# A nanobody interface on Haloarcula marismortui citE1

The surface covered by this nanobody was mostly loops, bordered by helices and a strand with an accessible backbone edge, and it mixed hydrophobic patches with charged side chains. It belonged to L-malyl-CoA/beta-methylmalyl-CoA lyase (citE1) from Haloarcula marismortui.

Target sequence: MTRLCRTFQTAPAAIPNDNSAKFLVSGLTSKGFQAPDWLVPDIEDGTAPSMKDEAVDNIIEHIPDHADDFAGDILPRVEWAYDDANARERGIEQVTRLAEAVGEELDGFVFPKVGRLDDVRDAAGVIADAERDAGLPEGTLEMAIILETAPGRSDLREICQYATDSRLSGLVFGPVDYTAELGGRTLDGERPRWDGLLEALSNETSAADIVAIGGPFDQLFHERAGVTYYNAEGYADQVAYEATIGIDGSWSLHPKQTEQANRIHMPTVEEMERDLHKIESFNEAKREGTGAVVVDGQMVDEATYKNFANTVKTVRAIDETHPAQTEAYYDDDLLARARDVELIFG

Starting nanobody sequence: QVQLVESGGGMVQPGGSLRLSCAASGFTFSSYEMSWVRRAPGKGPEWVSTISSSGGSTSYADSVKGRFTISRDNAKNTLYLQMNSLKPEDTALYYCARGFEYYYSGTLRYGMDVWGQGTQVTVSS

Co-folded model of the target and the binder:
């Protein structure tokens, strides 16, 4: 997998404020571990219906000023819905306008509320038409979709298989709209558990070598006695769970969440040291003509080597996009070893 | 590393005055709203005062209005709380906190994301 997305940060592209682009610009200018792998300027649910045109205008105005300094990728979320012709029409216009005005600075688009495979193909066609009309090379703009409808869930495997030869590079889970479409309920404040869907998402996206991204965590705050403070523990728990079941990235509603998710999705110093040592020891043994070796009481062979190589591949992907993060997180010697080691089996 | 360190607390008689300070480091102080929050013995936290990033706008809880003055020196990365006419009810651990804004579900919301360790203020005769 070559597509890095530890964090999918939505930022409203317009808000009812004297500085309507406030959160868009904040996302574009985030630094350090608050810088997301994917910034998603949000025209859709993050922006009020009366402000959709202003949201597009803000993206066109501000992306050129910041894109050269933004290390991650920029994928606006446009309007769309498999069952709403008016939403689809507005989404087509938004993609067309954005591709023409700032398509060279954008990396792709996010389509919400997609339906079955044919609807996903229709969305991909909108991007292809916009590329052609804007004079952009075919395939310049990627597509991610939000899996949040019953028809979309029904076609999950087919949609992922389509991705292997298309611009579709990621699937994102939208639990609120999904629950509502199924007629699900929240009883006594308890969130629905969609563990089975998340497992299927991780499985099918892995088979297609595309990214899987978990849903948002909107309980950003605790409130006690009139004081509101950030809910760091709740988000960390969700991100850790997503990481343990093989979800590649986490949805973020704010740079504080982005910082947490970026760090949780990093290999730890201890993991890196352990796995590098095993790789280095195996490489030396291989040069001496053996195919397996015991390192620290563990057999290292081709099958187990690949597990250790995944750690190095993850760090290299982060390092390519955000060298300031890897240089701050790992000491110089450890990072140099990760950059330089030969991955014989990969 | 983002840090907030309060100082200037102590014991004072009713009617007295104290000036609290909060030294900020690890972030661009002038870009953030800042607040004072206090916690009295056996009680939950209570908002005291907030000051805008520039210092041009201030707000106060009714219980301290007219007696307390929040201020900041952006060149020194320091937040202040001047407390006059102190009452026994003002006895609390006083915290400096950094403001945190976000927009979700059609609403601009505020919270606090970084806190100091607090400085104790005790008002007793």
């Amino acid at each position: 997998m070559t597509r890095l997305c530890r964090t999918f940060q939505t930022a409203p592209a317009a808000i009812p404020n004297d500085n309507s682009a406030k959160f868009l610009v904040s996302g574009l200018t985030s630094k350090g571990f608050q810088a997301p792998d994917w910034l998603v300027p949000d025209i859709e649910d993050g922006t009020a219906p009366s402000m959709k045109d202003e949201a597009v205008d803000n993206i066109i105005e501000h992306i050129p000023d910041h894109a050269d300094d933004f290390a991650g990728d920029i994928l606006p979320r446009v309007e769309w819905a498999y069952d709403d012709a008016n939403a689809r029409e507005r989404g087509i216009e938004q993609v067309t306008r954005l591709a023409e005005a700032v398509g060279e600075e954008l990396d792709g688009f996010v389509f919400p509320k997609v339906g079955r495979l044919d609807d996903v193909r229709d969305a991909a066609g909108v991007i292809a038409d916009a590329e052609r009309d804007a004079g952009l090379p075919e395939g310049t703009l990627e597509m991610a979709i939000i899996l949040e409808t019953a028809p979309g869930r029904s076609d999950l495997r087919e949609i992922c298989q389509y991705a292997t030869d298309s611009r579709l590079s990621g699937l994102v889970f939208g639990p609120v709209d999904y629950t509502a479409e199924l007629g699900g309920r929240t009883l006594d404040g308890e969130r629905p558990r969609w563990d089975g869907l998340l497992e299927a998402l991780s499985n099918e996206t892995s088979a297609a070598d595309i990214v899987a991204i978990g849903g948002p965590f909107d309980q950003l705050f605790h409130e006690r006695a009139g004081v509101t403070y950030y809910n760091a523990e709740g988000y960390a728990d969700q991100v850790a769970y997503e990481a343990t079941i093989g979800i590649d990235g986490s949805w973020s509603l704010h740079p504080k969440q982005t910082e947490q998710a970026n760090r949780i999705h990093m290999p730890t110093v201890e993991e890196m040291e352990r796995d590098l040592h095993k790789i280095e020891s195996f490489n030396e043994a291989k040069r001496e003509g053996t195919g397996a070796v015991v390192v620290d009481g563990q057999m290292v062979d081709e099958a187990t080597y690949k597990n250790f190589a995944n750690t190095v591949k993850t760090v290299r992907a982060i390092d390519e996009t955000h060298p300031a993060q890897t240089e701050a997180y790992y000491d110089d010697d450890l990072l140099a070893r990760a950059r330089d080691v030969e991955l014989i089996f990969g | 590393q983002v840090q907030l360190v309060e100082s200037g607390g102590g014991m004072v008689q009713p009617g007295g005055s104290l000036r609290l300070s909060c030294a900020a480091s690890g972030f661009t102080f002038s870009s953030y709203e800042m607040s004072w929050v206090r916690r009295a013995p056996g009680k939950g936290p209570e908002w005291v005062s907030t000051i805008s990033s520039s210092g041009g706008s201030t707000s106060y809880a009714d219980s301290v209005k007219g007696r307390f003055t929040i201020s900041r020196d952006n060149a020194k990365n320091t937040l202040y709380l001047q407390m006059n006419s102190l009452k026994p009810e003002d006895t609390a651990l006083y915290y400096c906190a950094r403001g945190f804004e976000y927009y979700y579900s059609g609403t601009l919301r505020y919270g606090m994301d970084v806190w100091g360790q607090g400085t104790q203020v005790t008002v007793s005769s």

Residues are numbered sequentially along each chain, without an antibody numbering scheme. All structures and binding changes were computed predictions, not measurements.

The starting binder relied mainly on CDR3. Its F100 and Y102 lay against target L220, F221 and H254, its Y103 covered target P12, I15, P16 and F23, and its M112 backbone paired with target T228 and Y230. Each candidate was built from the reference, the best design at that point, and compared with it.

## CDR3 at the central patch around L220 and H254

With Y102T and S105R applied to CDR3, predicted binding went up. The smaller threonine kept the tyrosine's contacts with target L220 and H254 but gave up F221. Serine 105 had lacked a stable partner, whereas arginine formed salt bridges with target D45 and D177. That charge pairing was a plausible source of the gain, although neither mutation was tested alone. This candidate became the reference.

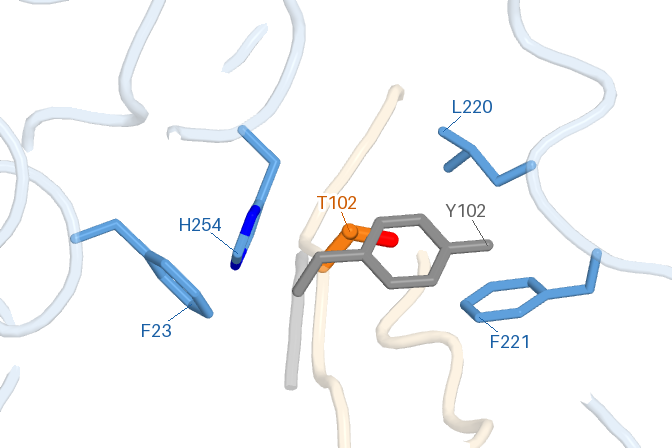
Y102T is shown with the old side chain in gray, the new one in orange, and target F23, L220, F221 and H254 in blue. Dashes in these pictures mark polar contacts in a single prediction; only those that persist from model to model count as bonds in the text.

The next candidate combined T102W, R105S and T107K, and its predicted binding was weaker than the reference's. Tryptophan regained target F221, but serine surrendered the salt bridges to target D45 and D177, and position 107 found no lasting partner with either side chain. Binder R109 also lost target F221, and binder M112 lost its backbone bond to Y230. The added aromatic surface apparently could not offset these losses, and the reference stood.

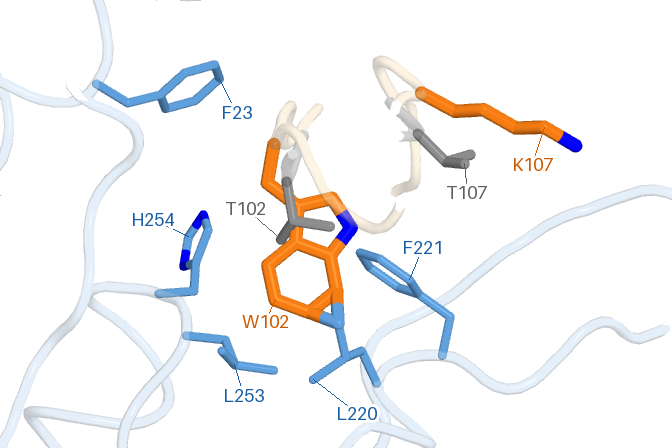
T102W and T107K are shown with target F23, L220, F221, L253 and H254.

In the E101K, R105G and G106S candidate, the modelled hold on the target was weaker. Binder E101 had made a salt bridge with target K22 and a backbone hydrogen bond to H254, while lysine only grazed F23 and H254. Glycine removed the salt bridges at 105. Binder S106 gained a backbone bond to target D45 and contact with A48, but the lost charge pairs probably mattered more. None of these mutations was kept.

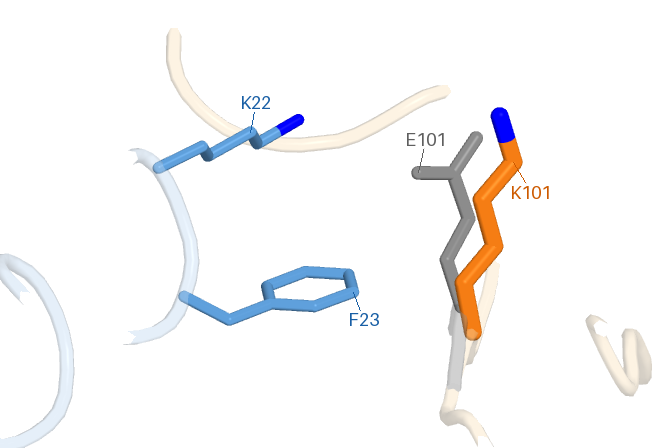
E101K is shown with target K22 and F23.

The candidate carrying E101T, T102I and R105K was predicted to associate more readily than the reference. Threonine 101 kept the backbone bond to target H254 without the K22 salt bridge, and lysine 105 had no steady partner in place of target D45 and D177. Isoleucine 102 added target F221 to its contacts with L220 and H254. A branched hydrocarbon suited to this patch may have outweighed the lost salt bridges, which were evidently dispensable in this combination. All three mutations were carried forward.

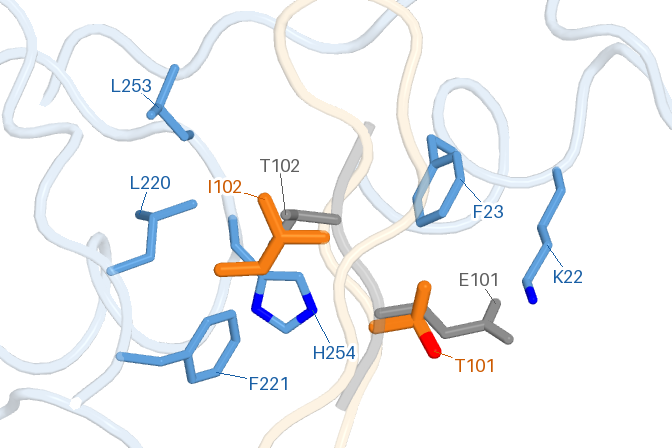
T102I and E101T are shown with target K22, F23, L220, F221, L253 and H254.

## The patch around I15 and P16

The Y103W candidate behaved in the model as a binder equivalent to the reference. Tryptophan covered the same target residues as tyrosine, P12, I15, P16 and F23, and added a hydrogen bond to the G46 backbone. Meanwhile, binder I102 exchanged target F221 for Y230. Either aromatic side chain seemed sufficient for this proline-rich surface, and Y103 stayed.

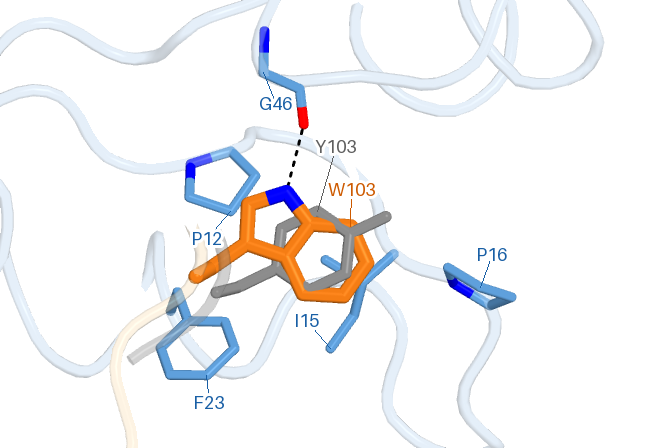
Y103W is shown with target P12, I15, P16, F23 and G46.

Applied together, S31R and Y32W in CDR1 and L108Y in CDR3 were predicted to be slightly beneficial. Leucine 108 had rested on target F23, whereas tyrosine lay against I15 and P16 and hydrogen-bonded to the P16 backbone, a fitting role for a ring with a polar tip. Position 31, previously unengaged, now brushed target S26, T29 and S30, and W32 added a light touch on target K256 to that on Q34. The small gain could not be assigned to one mutation, and all three entered the reference.

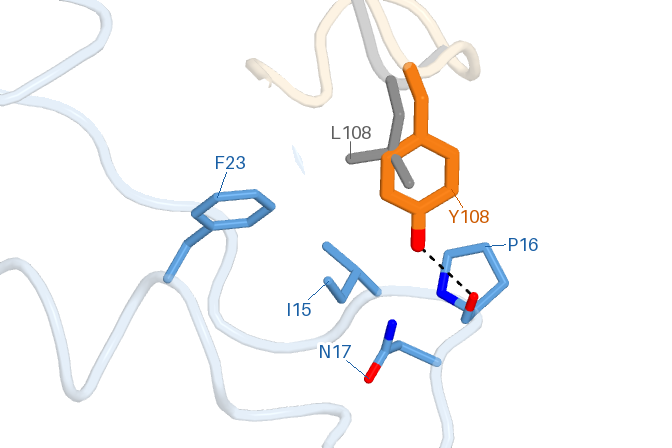
L108Y is shown with target I15, P16, N17 and F23.

## The strand edge and the surface near D218

When M112L was applied to CDR3, predicted binding went down. Leucine preserved the backbone bonds to target T228 and Y230, but binder Y110 lost its backbone bond to T228 and framework W115 lost its packing on target V227. Closer CDR1 contacts did not compensate. Branched leucine may have fitted less easily than flexible methionine, disturbing its neighbours along the strand. M112 was retained.

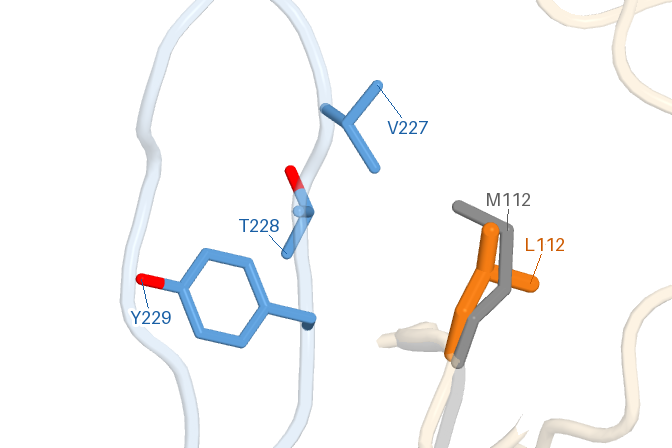
M112L is shown with target V227, T228 and Y229.

K105R was assessed alone, and its computed binding was on par with the reference's. In that reference, binder K105 had come to form a salt bridge with target D218, while arginine merely skimmed V176. Binder M112 gained contact with target V227, but binder D113 lost Y230 and K256, and Y110 lost its bond to target T228. The even result suggested that this particular salt bridge was not essential. The reference kept lysine.

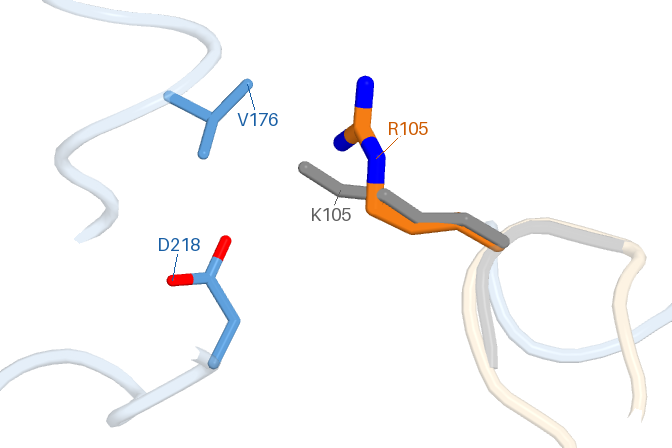
K105R is shown with target V176 and D218.

In the G111Q and M112Y candidate, the predicted hold on the target was far weaker. Binder G111 had sat lightly against target F221 and T228, next to the backbone pairing made by M112. The mutated binder could not be placed reliably, so its contacts offered no explanation. Added bulk or lost glycine flexibility may have prevented a close approach to the strand. Both mutations were dropped.

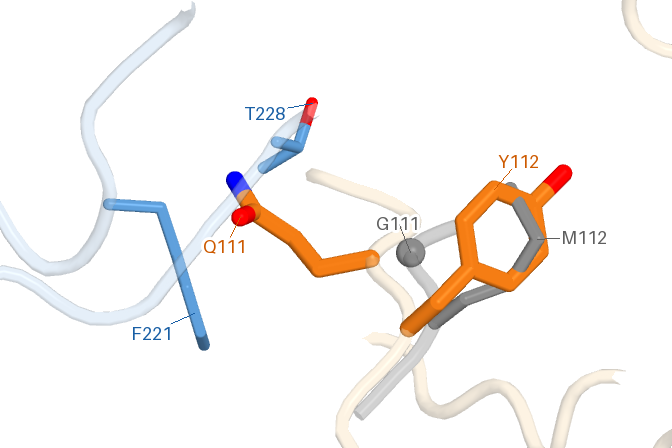
M112Y and G111Q are shown with target F221 and T228, with the old binder overlaid on the new pose.

## The helix at K22 and the CDR3 packing surfaces

The candidate with S53E in CDR2 and R109L in CDR3 was expected to associate more readily than the reference. Serine 53 had made no stable contact, but glutamate paired with target K22, the lysine once engaged by binder E101. Leucine 109 lay on target F221 as arginine had, suggesting that this contact needed no charge. Binder R31 also gained hydrogen bonds to target S26, although Y110 lost its bond to target T228. Firmer polar anchoring on the helix plausibly helped, and both mutations were kept.

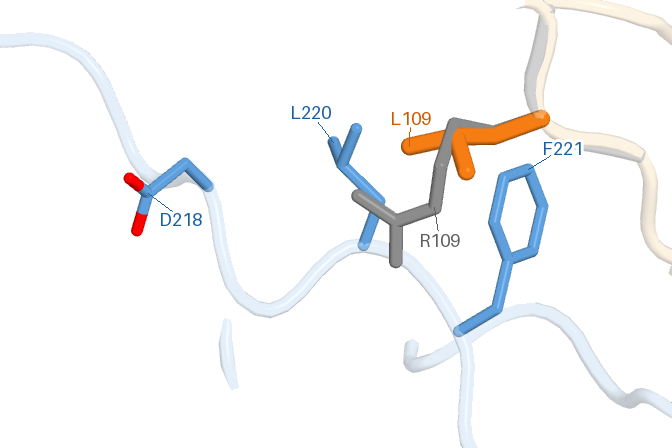
R109L is shown with target D218, L220 and F221.

The Y103L and Y110L candidate behaved as a severely compromised binder in the prediction. Binder Y103 had spanned target P12, I15, P16 and F23, while Y110 had only glanced off F221 and T228. No dependable arrangement emerged for the mutated complex. Since tryptophan had been tolerated at 103, losing a broad aromatic face there was a reasonable suspect, but Y110 might also have supported the loop's shape. Both tyrosines stayed.

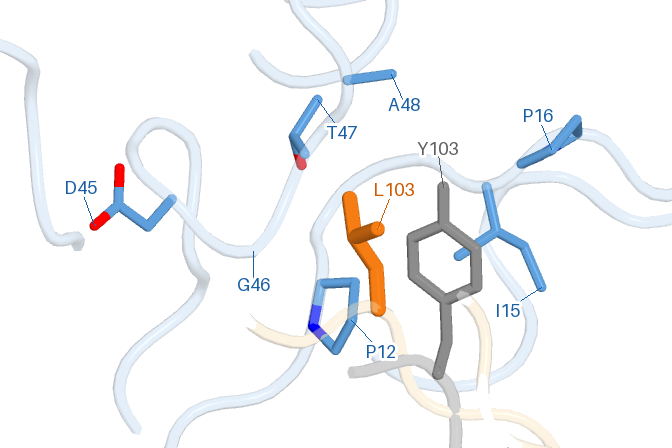
Y103L is shown with target P12, I15, P16 and D45 through A48.

Applied to CDR3, I102V and L109K were predicted to be neutral for binding. The shorter valine held target L220 and H254 but no longer reached F221, while lysine 109 kept leucine's contact with F221, presumably through its hydrocarbon stem. Binder K105 gained a salt bridge to target D45, as Y104 lost a hydrogen bond to target D218 and W115 lost target Y229. These changes may have cancelled out, and the reference was unchanged.

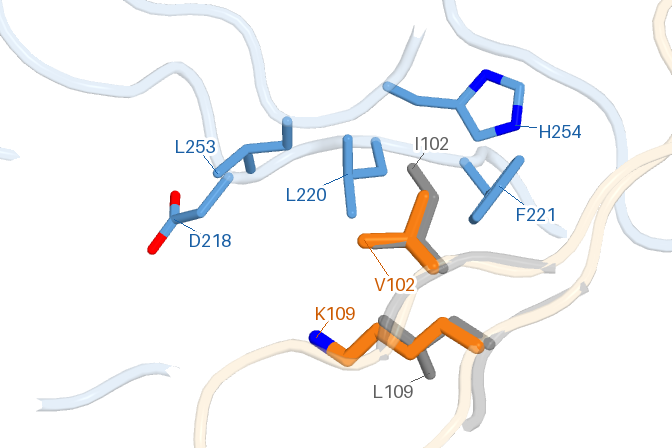
I102V and L109K are shown with target D218, L220, F221, L253 and H254.

## The framework edge, CDR1 and the surface around K256

With framework mutations K43E and P45R applied alongside K105R, predicted binding went up. Neither residue at binder position 43 engaged the target steadily. Binder P45 had packed against target A225 and V227, whereas arginine touched these and Y229 only lightly. At 105, the salt bridge to target D218 gave way to faint contact with V176 and D218. These contacts did not explain the gain. K105R had been neutral in an earlier background, which hinted at a contribution from the framework pair. All three mutations were carried forward.

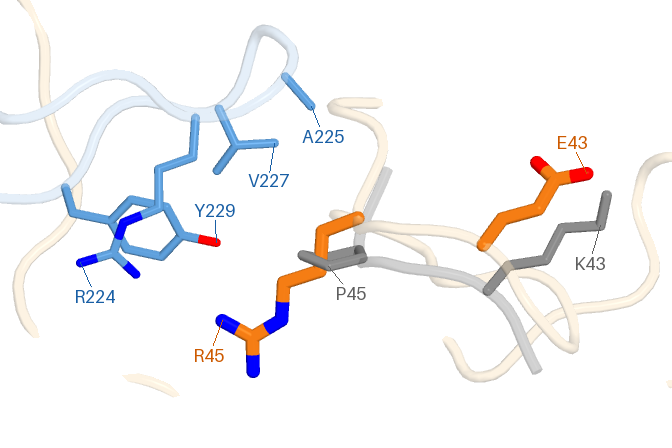
P45R and K43E are shown with target R224, A225, V227 and Y229.

The candidate with R31S in CDR1 and D113F in CDR3 was predicted to associate far less readily than the reference. Binder R31 had hydrogen-bonded to target S26, T29 and S30, while serine instead made a backbone bond to K256. Phenylalanine 113 lay on target Y230 and A232 but forfeited aspartate's salt bridge with K256. Binder E53 also parted from target K22, although framework R45 gained contacts. Removing polar anchors from both loops probably shifted the binder, and neither mutation was kept.

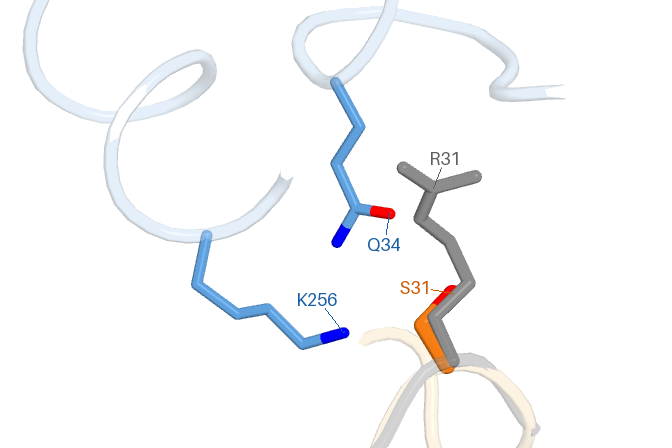
R31S is shown with target Q34 and K256, with the old binder overlaid on the new pose.

## The interface as a whole

The best design was the reference established by K43E, P45R and K105R. Relative to the start, it carried S31R, Y32W, K43E, P45R, S53E, E101T, Y102I, S105R, L108Y and R109L. Its predicted binding was far better, and its interface was modelled with confidence.

Final nanobody sequence: QVQLVESGGGMVQPGGSLRLSCAASGFTFSRWEMSWVRRAPGEGREWVSTISESGGSTSYADSVKGRFTISRDNAKNTLYLQMNSLKPEDTALYYCARGFTIYYRGTYLYGMDVWGQGTQVTVSS

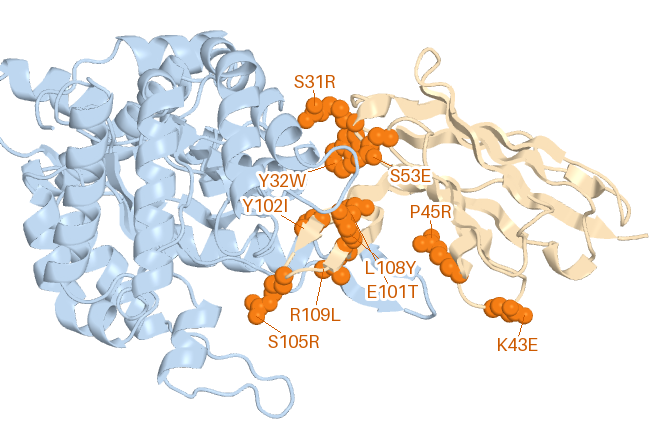
The whole final complex is shown with the target in pale blue, the binder in pale orange, and side chains that differ from the start as orange spheres.

The predictions favored a hydrophobic CDR3 core. Binder F100, a medium-sized branched residue at 102 and a hydrocarbon segment at 109 covered the target's L220, F221 and H254 patch, while an aromatic residue at 103 and tyrosine at 108 covered target I15 and P16. Along the target strand from V227 to Y230, they favored keeping binder G111 and M112, with W115 packed alongside.

Around that core, the favored design placed polar anchors: binder R31 at target S26, T29 and S30, binder E53 at K22, binder Y104 at D218, and binder D113 at K256. Lysine or arginine suited position 105, perhaps because the nearby target surface was acidic, even without a persistent salt bridge.

The predictions argued directly against leucine at 112. On the evidence of combined mutations only, they also disfavored serine or glycine at 105 and, most strongly, bulkier residues at 111 and 112, leucines at 103 and 110, and the joint loss of R31 and D113.